Nanobody mutations against a WhiB family transcription factor

The target is a WhiB family transcription factor from an unclassified Weaselvirus.

Target sequence, possibly one domain of the protein: MTWEDSAACKGINTNLFFDEYETKPEVAKNTDAFCLSCPVKNQCLYDGIKNQESGVRGAVYLNKGGYSKPFNKHKDRATASALQAQVTAFKQAVAMEEALD

Starting nanobody, numbered sequentially rather than by an antibody scheme: QVQLQESGGGLVQAGGSLRLSCAASGNVFSISVVGWYRQAPGKERELVASIFNPRLTNYADSVKGRFTISRDNAKNTVYLQMNSLKPEDTAVYYCAATEFLTPDFLNPRPGEMDYWGQGTQVTVSS

In silico complex, binder last:
Amino acid sequence: MTWEDSAACKGINTNLFFDEYETKPEVAKNTDAFCLSCPVKNQCLYDGIKNQESGVRGAVYLNKGGYSKPFNKHKDRATASALQAQVTAFKQAVAMEEALD
Amino acid sequence: QVQLQESGGGLVQAGGSLRLSCAASGNVFSISVVGWYRQAPGKERELVASIFNPRLTNYADSVKGRFTISRDNAKNTVYLQMNSLKPEDTAVYYCAATEFLTPDFLNPRPGEMDYWGQGTQVTVSS
């Protein structure tokens, strides 16, 4: 089984959830809870950052691979701070991997 | 919670090989880094190898070129292939994992690891 076979969180980046995530906090909270149950959450986040994607990856709304402050506002302050730190650390990991190319 | 279980330890002659396995169970989706540590009698626990993904790995200088860490996310298992074993590799080997990624994430300190296995003994005879 590849991680892509377990990547239910990739489907969350579809247009069905995109607009509602941005405008409806309850949808955003439910989407995050689903992503947190994903067995490959961190891999989805890493790939989203690496590929500079927009949308929900690993329970984080990304804007071109970066943490989106406006679209993660439904998260409490401690959660948002921790996730921003993780995005920063994953960006460093992406840079290290790209340096090997 | 995540639970880790090592296997594959044992007695081996110098120059031999062993493959250690670290099987993860429970809620494994939050794990970002896995490391192998070892502790010889009277010594501090030291990092042997760490892995984020197949391209991002790190090794202690004493094992570089002889040991290979690998990760099979489909089986929730991390391996340590140990080749060209020496008597000084004798130790209890522990796998450990963390959910948190720090800036020096391929050189994690033991206190930064969230989960630990029970350990498996590796003994290398001369």

All structures and binding effects described here are computed, not measured.

Mutant 1. The binder takes three mutations: phenylalanine 29 to leucine and serine 32 to leucine in CDR1, and phenylalanine 100 to tyrosine in CDR3. Phe29 rests on target Pro39, Ser32 grazes target Asn42, and Phe100 lies against target Gln86. The set yields a binder predicted to grip the target more firmly than the starting design, and it becomes the baseline. Leu29 covers target Pro39 and Val40, and its backbone hydrogen-bonds to Gln43. Leu32 fits against target Asn42 and Phe90, while Tyr100 stays on Gln86. Binder Arg55 loses its packing against target Glu97. The added nonpolar contact at position 32 is a plausible source of the gain, though no mutation is isolated.

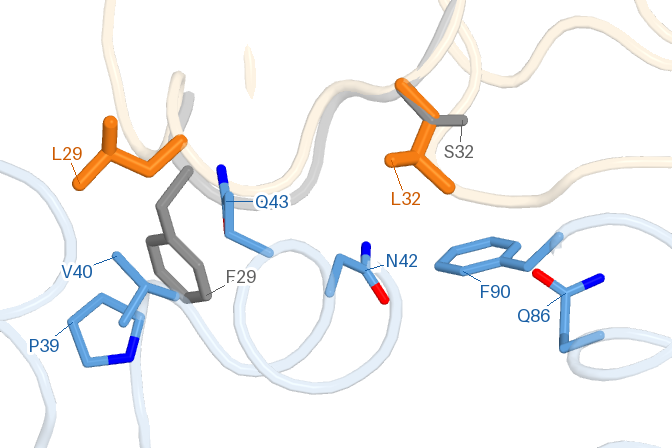
Phenylalanine 29 to leucine and serine 32 to leucine, with the old binder overlaid on the new pose, old side chains in gray, new ones in orange, and target residues including Pro39, Val40, Asn42 and Phe90 in blue. Dashes in these pictures mark polar contacts in a single prediction; the text follows the consensus of the predictions, so the two can differ.

Mutant 2. Serine 30 in CDR1, whose backbone hydrogen-bonds to target Asn42, changes to asparagine. Predicted effect: favorable for binding, and Asn30 joins the baseline. The original bond remains, and the new side chain hydrogen-bonds to the target backbone at Cys38, Pro39, Lys41 and Asn42 while nestling against Val40 and Asn42. A target loop runs into a helix here, and the amide probably reaches exposed backbone groups that the shorter serine cannot.

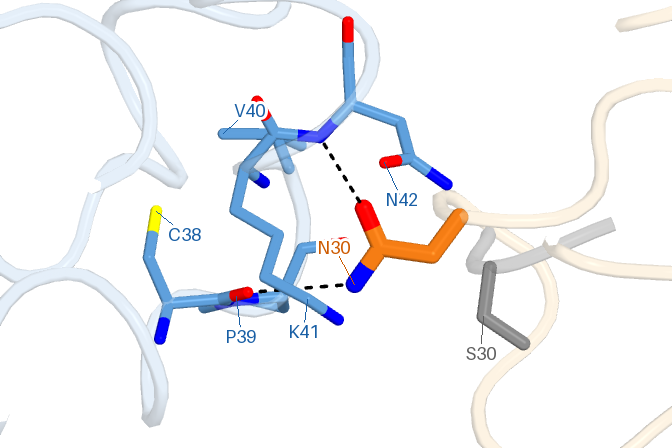
Serine 30 to asparagine, beside target residues Cys38 through Asn42.

Mutant 3. Proline 54 to glutamate in CDR2 comes with glycine 111 to glutamate and glutamate 112 to aspartate in CDR3. None of the old residues has a lasting contact with the target. In the model, the combination appears to improve binding, and all three mutations are kept. The new residues also make no stable contact, but binder Phe52 now reaches target Glu97 and binder Leu56 reaches target Leu100. A shift in CDR2 is possible, although contacts at the mutated sites do not explain the gain.

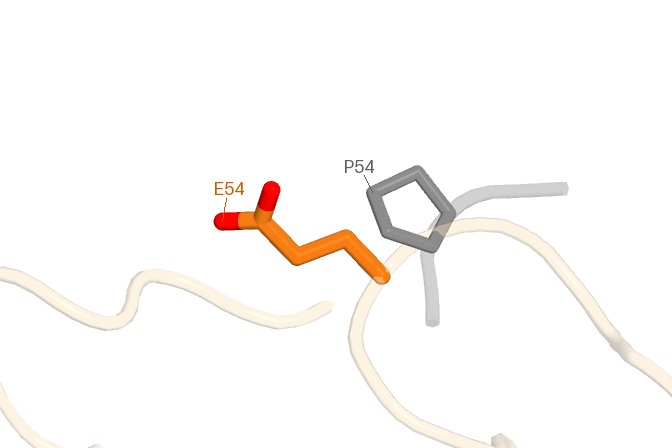
Proline 54 to glutamate, with no target residue near enough to draw.

Mutant 4. Glutamate 99 to tyrosine alters a CDR3 residue whose backbone hydrogen-bonds to target Asn42. In terms of predicted binding, it is neither a gain nor a loss, and the baseline stands. Tyr99 keeps the bond, as might be expected of a main-chain interaction. Packing of binder Asn30 against target Asn42 and of binder Phe52 against target Glu97 disappears without evident cost.

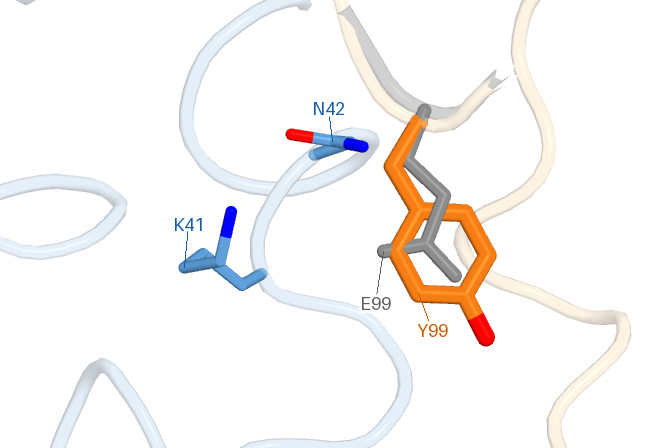
Glutamate 99 to tyrosine, near target Lys41 and Asn42.

Mutant 5. The mutations are leucine 29 to aspartate, asparagine 53 to aspartate in CDR2, and tyrosine 100 to arginine. In the baseline, Leu29 sits on target Val40, Asn53 brushes target Tyr46 and Glu97, and Tyr100 leans on target Gln86. The set is computed to be unfavorable for binding and is dropped. Asp29 keeps the Val40 contact and makes a backbone hydrogen bond to target Gln43. However, Asp53 puts a negative charge near target Glu97, binder Phe52 leaves that glutamate, and Arg100 hardly reaches Gln86. Charge repulsion and lost packing may both contribute.

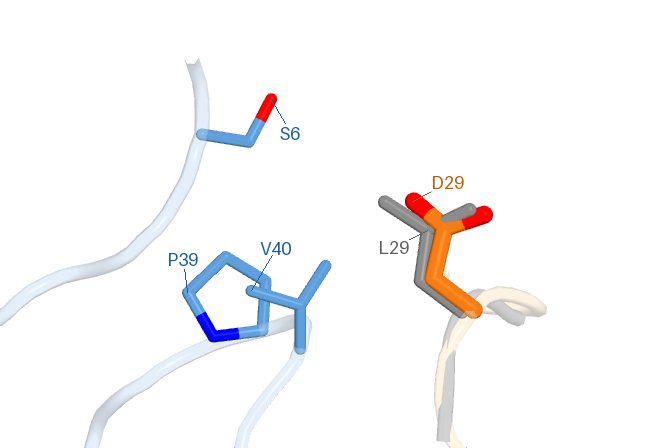
Leucine 29 to aspartate, with target Ser6, Pro39 and Val40.

Mutant 6. Leucine 29 to phenylalanine is combined with arginine 55 to leucine in CDR2 and leucine 101 to arginine in CDR3. Leu29 touches target Val40. Arg55 forms salt bridges with target Glu97 and Asp101, bonds to the Glu97 backbone and lies along target Leu100. Binder Leu101 rests on target Ala89 and Phe90, its backbone bonded to Gln86. The result is a binder predicted to grip far less firmly than the baseline, which is retained. No reliable pose emerges, so new contacts cannot be read. Removing the salt bridges and putting a charge on a nonpolar patch are both likely costs.

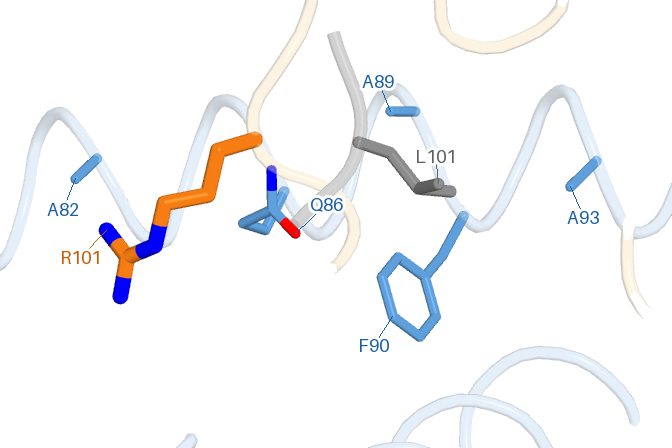
Leucine 101 to arginine, with the mutant overlaid on the earlier pose near target Gln86, Ala89, Phe90 and Ala93.

Mutant 7. Proline 103 to phenylalanine changes a CDR3 residue that only skims target Gln92. Computed effect: neutral for binding, so the baseline keeps proline. Phe103 makes the same glancing contact. The position seems to lie at the rim of the interface, where a larger ring finds little to cover.

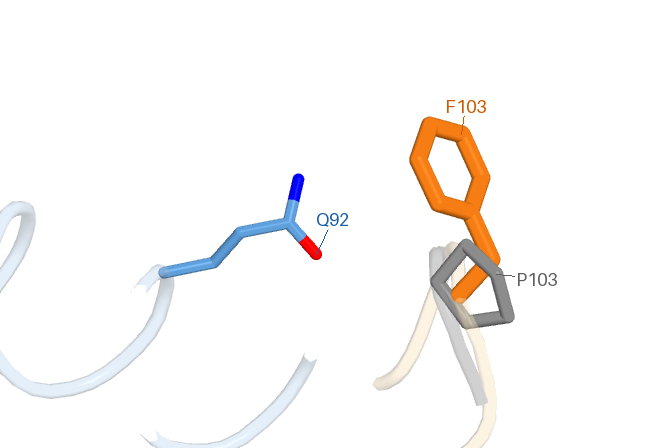
Proline 103 to phenylalanine, next to target Gln92.

Mutant 8. This mutant carries asparagine 30 to threonine, leucine 56 to serine in CDR2, and tyrosine 100 to isoleucine. Asn30 bonds to the target backbone between Cys38 and Asn42, Leu56 lies across target Met96, Glu97 and Leu100, and Tyr100 meets target Gln86. The mutations appear to impair modelled binding severely and are discarded. The binder cannot be placed with confidence. Threonine lacks the amide of Asn30 and serine lacks the nonpolar bulk of Leu56, but neither likely cost can be separated from the change at binder position 100.

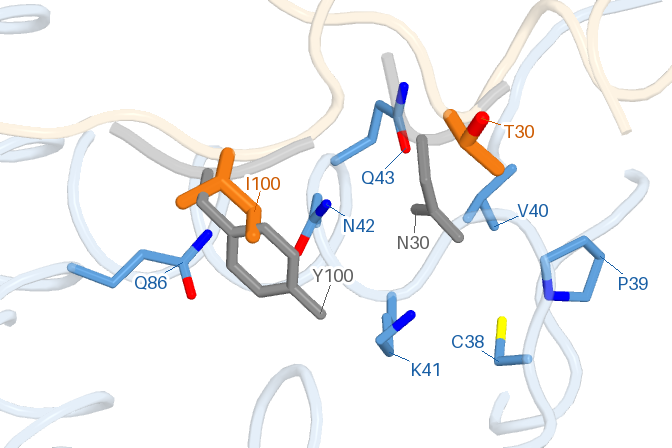
Asparagine 30 to threonine and tyrosine 100 to isoleucine, with target Cys38 through Gln43 and Gln86.

Mutant 9. Arginine 55 to isoleucine accompanies proline 103 to arginine and, also in CDR3, phenylalanine 105 to tyrosine. Arg55 pairs with target Glu97 and Asp101, Pro103 grazes target Gln92, and Phe105 covers target Gln92, Ala93 and Met96. For predicted binding, this is a large step backward from the baseline, and nothing is kept. The pose is too uncertain to interpret. As in mutant 6, the positive charge facing the acidic end of the target is gone, and the added hydroxyl at binder position 105 may also suit its largely nonpolar site poorly.

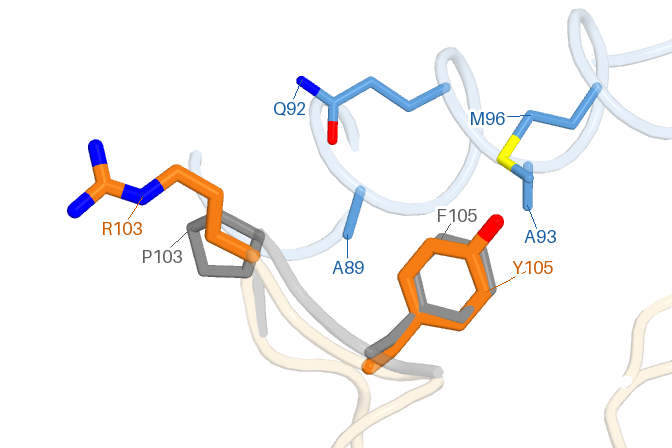
Phenylalanine 105 to tyrosine and proline 103 to arginine, with target Ala89, Gln92, Ala93 and Met96.

Mutant 10. Leucine 101 to histidine replaces the binder residue that sits on target Ala89 and Phe90 and bonds through its backbone to Gln86. The mutation is predicted to be strongly unfavorable for binding, and leucine stays. His101 retains only the Phe90 contact. In CDR2, Phe52 trades target Glu97 for Phe90, Arg55 loses its bond to the Glu97 backbone, and Leu56 leaves target Leu100. A flat, polar ring probably fits this nonpolar spot badly enough to disturb the neighboring loop.

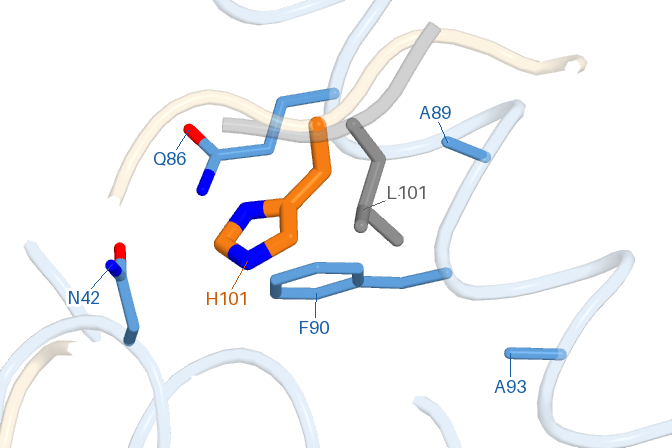
Leucine 101 to histidine, among target Asn42, Gln86, Ala89, Phe90 and Ala93.

Mutant 11. The mutations are phenylalanine 52 to arginine in CDR2, with tyrosine 100 to phenylalanine and leucine 106 to tyrosine in CDR3. Phe52 contacts target Tyr46, Ala93 and Glu97, Tyr100 contacts target Gln86, and Leu106 just reaches target Met96. They yield a binder expected to hold the target much less firmly, so the baseline is unchanged. There is no dependable pose to inspect. Phe52 spans two helical stretches of the target, making its replacement by a charged residue the leading suspect, though an unproven one.

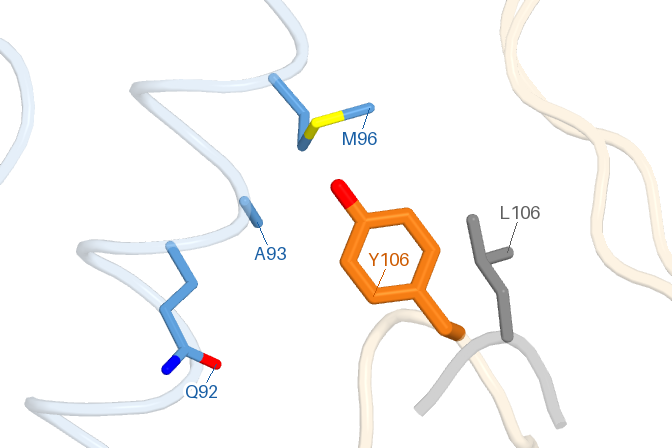
Leucine 106 to tyrosine, near target Gln92, Ala93 and Met96.

Mutant 12. Leucine 29 to arginine changes the CDR1 residue lying on target Val40. Modelled effect: neutral for binding, and the mutation is not adopted. Arg29 still lies on Val40 and adds a hydrogen bond to target Ser6. Its aliphatic stem may stand in for leucine, while the new bond may offer little over bonding to water.

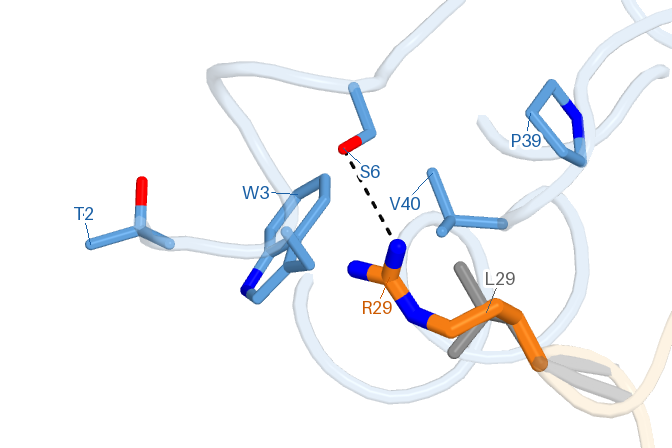
Leucine 29 to arginine, with target Thr2, Trp3, Ser6, Pro39 and Val40.

Mutant 13. CDR3 receives leucine 101 to valine, proline 103 to tyrosine and phenylalanine 105 to glycine. Along the target helix, Leu101 covers Ala89 and Phe90, Pro103 skims Gln92, and Phe105 covers Gln92, Ala93 and Met96. The set appears to weaken computed binding greatly and is set aside. The model settles on no trustworthy pose. Since position 103 tolerates an aromatic ring in mutant 7, shrinking the other two side chains is the likelier cause.

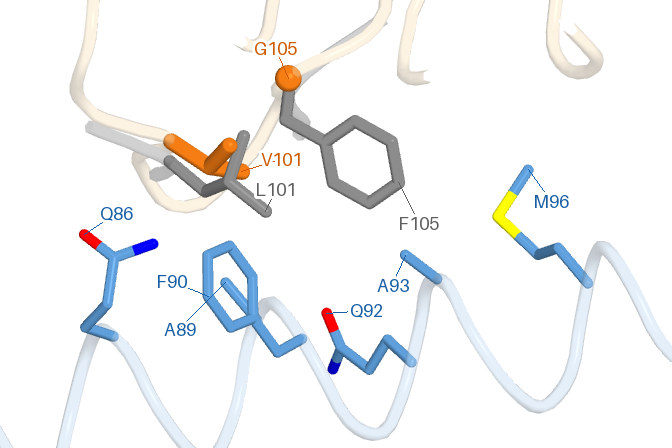
Leucine 101 to valine and phenylalanine 105 to glycine, with target Gln86, Ala89, Phe90, Gln92, Ala93 and Met96.

Mutant 14. Leucine 56 to arginine alters the CDR2 residue set against target Met96, Glu97 and Leu100. In terms of modelled binding, it is a long step backward, and the baseline keeps leucine. Arg56 still touches Met96 and Leu100 and hydrogen-bonds to the Met96 backbone. Target Glu97, however, loses its packing with this position and with binder Phe52, along with its backbone bond to binder Arg55. Despite the acidic residues nearby, this site seems to prefer a compact nonpolar side chain.

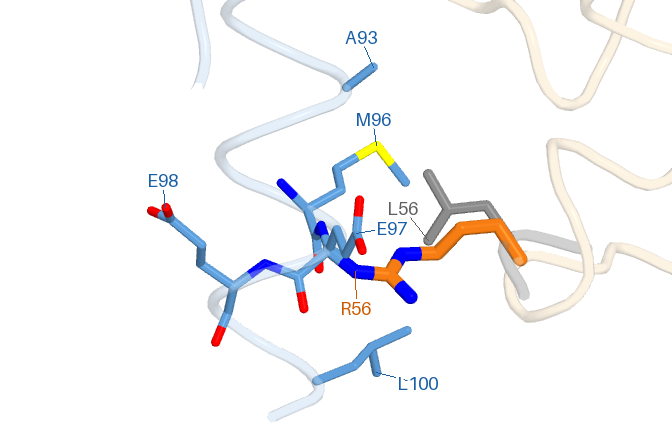
Leucine 56 to arginine, beside target Ala93, Met96, Glu97, Glu98 and Leu100.

Mutant 15. Leucine 32 to isoleucine reshapes the CDR1 side chain that meets target Asn42 and Phe90. The mutation is unfavorable for predicted binding and is not carried forward. Ile32 keeps Phe90 but loses Asn42. The two side chains are equal in size and similarly nonpolar, so the position of the branch probably makes the difference.

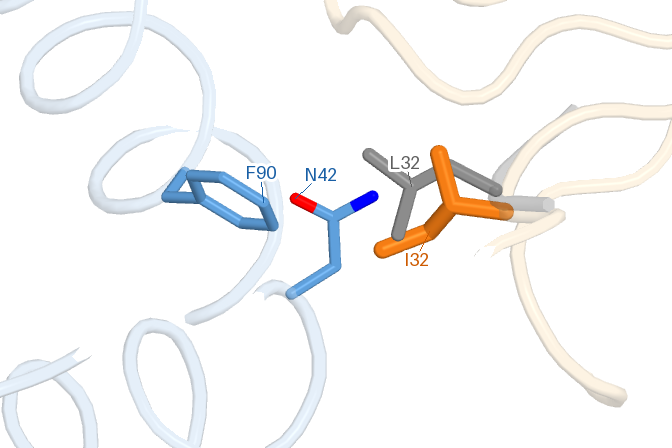
Leucine 32 to isoleucine, with target Asn42 and Phe90.

Mutant 16. Leucine 29 to phenylalanine and asparagine 30 to serine restore starting residues, alongside asparagine 53 to serine. Leu29 touches target Val40, Asn30 bonds to the target backbone around it, and Asn53 brushes target Tyr46 and Glu97. The resulting binder is predicted to grip less firmly than the baseline and is dropped. Phe29 contacts target Trp3, Ser6 and Val40, with a backbone bond to Gln43, and Ser53 hydrogen-bonds to target Glu97, which binder Phe52 no longer touches. Ser30 keeps only its backbone bond to target Asn42. In light of mutant 2, losing the amide probably outweighs the new contacts.

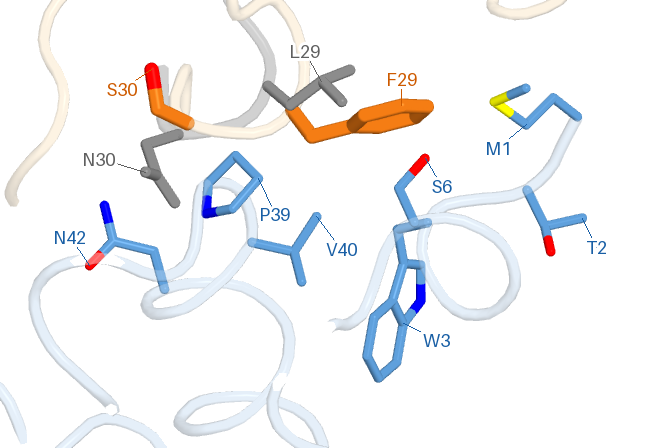
Asparagine 30 to serine and leucine 29 to phenylalanine, with target residues including Trp3, Ser6, Val40 and Asn42.

Mutant 17. Leucine 29 to serine, asparagine 30 to serine and tyrosine 100 to asparagine change the binder residues that meet target Val40, the surrounding backbone and Gln86, respectively. Predicted effect: strongly unfavorable for binding, so the baseline holds. Both serines make only faint contact, although Asn100 hydrogen-bonds to target Asn42 and Gln86. Elsewhere in the binder, Leu32 shifts from target Asn42 to Gln43, Phe52 leaves target Glu97, and Leu101 loses its backbone bond to target Gln86. The smaller side chains seem to loosen CDR1 and unsettle the other loops.

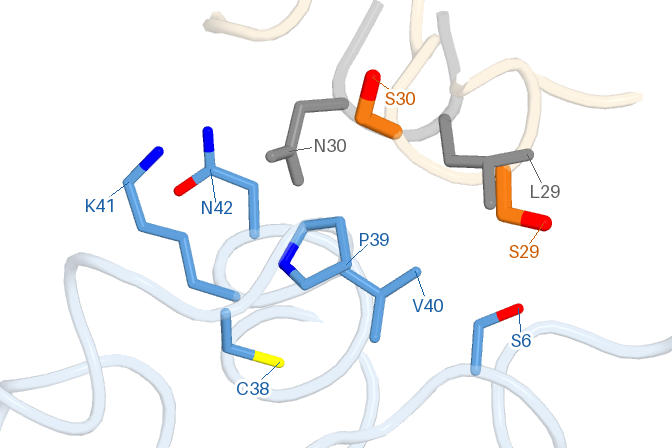
Asparagine 30 to serine and leucine 29 to serine, with target Ser6 and Cys38 through Asn42.

Mutant 18. Asparagine 30 to phenylalanine comes with threonine 102 to serine and phenylalanine 105 to tyrosine, the latter two in CDR3. Asn30 bonds to the target backbone, Thr102 grazes target Ala89, and Phe105 lies on target Gln92, Ala93 and Met96. In the prediction, the set appears to impair binding sharply, and it is not retained. The placement of the binder is unresolved. A phenyl ring cannot make the side-chain hydrogen bonds of Asn30, a likely cost, though the CDR3 mutations may contribute.

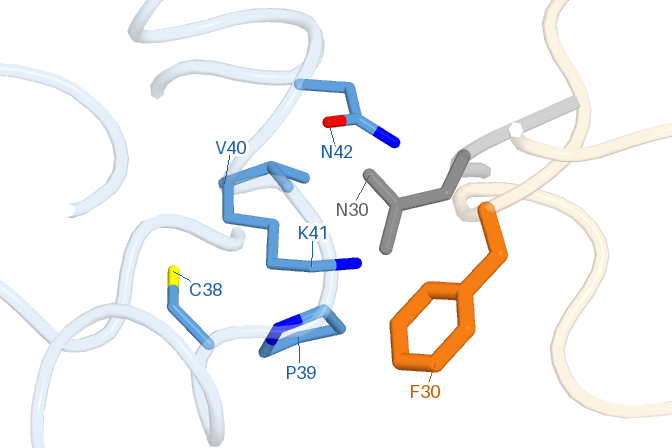
Asparagine 30 to phenylalanine, beside target Cys38 through Asn42.

Mutant 19. Asparagine 53 to glutamine lengthens a CDR2 side chain in light contact with target Tyr46 and Glu97. For computed binding, this is neither a gain nor a loss, and the baseline keeps asparagine. Gln53 only brushes those residues and target Gln43, suggesting that either neutral amide contributes little.

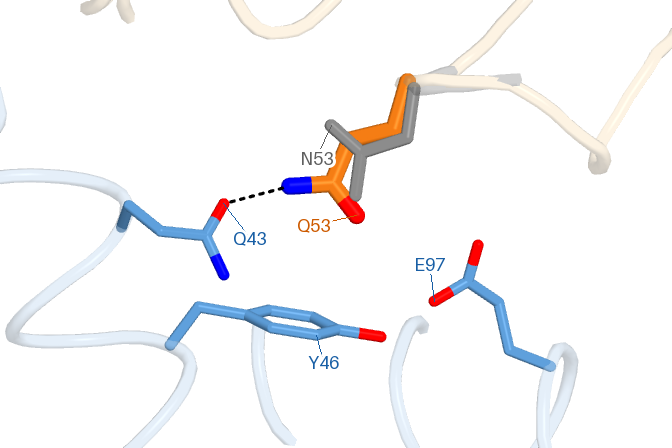
Asparagine 53 to glutamine, near target Gln43, Tyr46 and Glu97.

The best design overall is mutant 3, whose accumulated mutations give Leu29, Asn30, Leu32, Glu54, Tyr100, Glu111 and Asp112. It is predicted to bind far better than the starting nanobody, with moderate confidence in the modelled interface.

Final sequence: QVQLQESGGGLVQAGGSLRLSCAASGNVLNILVVGWYRQAPGKERELVASIFNERLTNYADSVKGRFTISRDNAKNTVYLQMNSLKPEDTAVYYCAATEYLTPDFLNPRPEDMDYWGQGTQVTVSS

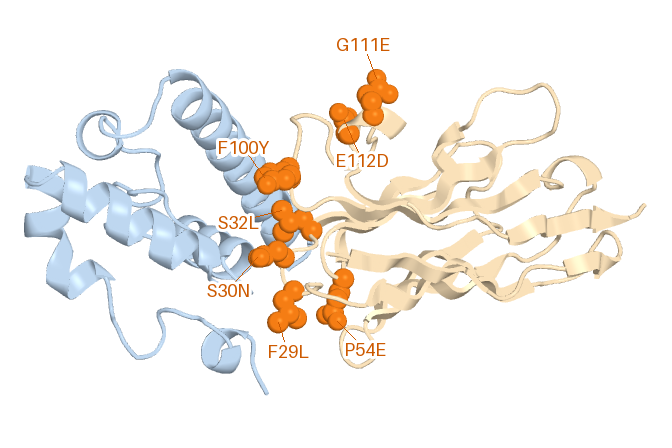
The whole final complex, with the target in pale blue, the binder in pale orange and side chains that differ from the start as orange spheres.

Against this target, the predictions favor a polar anchor on the backbone from Cys38 to Asn42, together with nonpolar cover along the helix from Gln86 to Leu100. Single mutations give the clearest support: asparagine at binder position 30 for the anchor, and leucine at 32, 56 and 101, facing target Asn42 and Phe90, Met96 and Leu100, and Ala89 and Phe90, respectively. They also favor keeping binder Phe52 and Phe105 around target Ala93, binder Arg55 against target Glu97 and Asp101, and a binder aromatic ring at 100 on target Gln86, though that evidence comes only from combined mutations. Binder Glu54, Glu111 and Asp112 are favored as a group, for no clear structural reason.

The binder tolerates Arg29, Gln53, Tyr99 or Phe103 without predicted gain. The predictions argue against isoleucine at 32, arginine at 56 and histidine at 101, and, less directly, against shrinking the nonpolar CDR3 side chains or placing an acid at 53 beside target Glu97. They do not favor adding a hydrogen bond at the expense of the Asn30 anchor or the packing along the helix.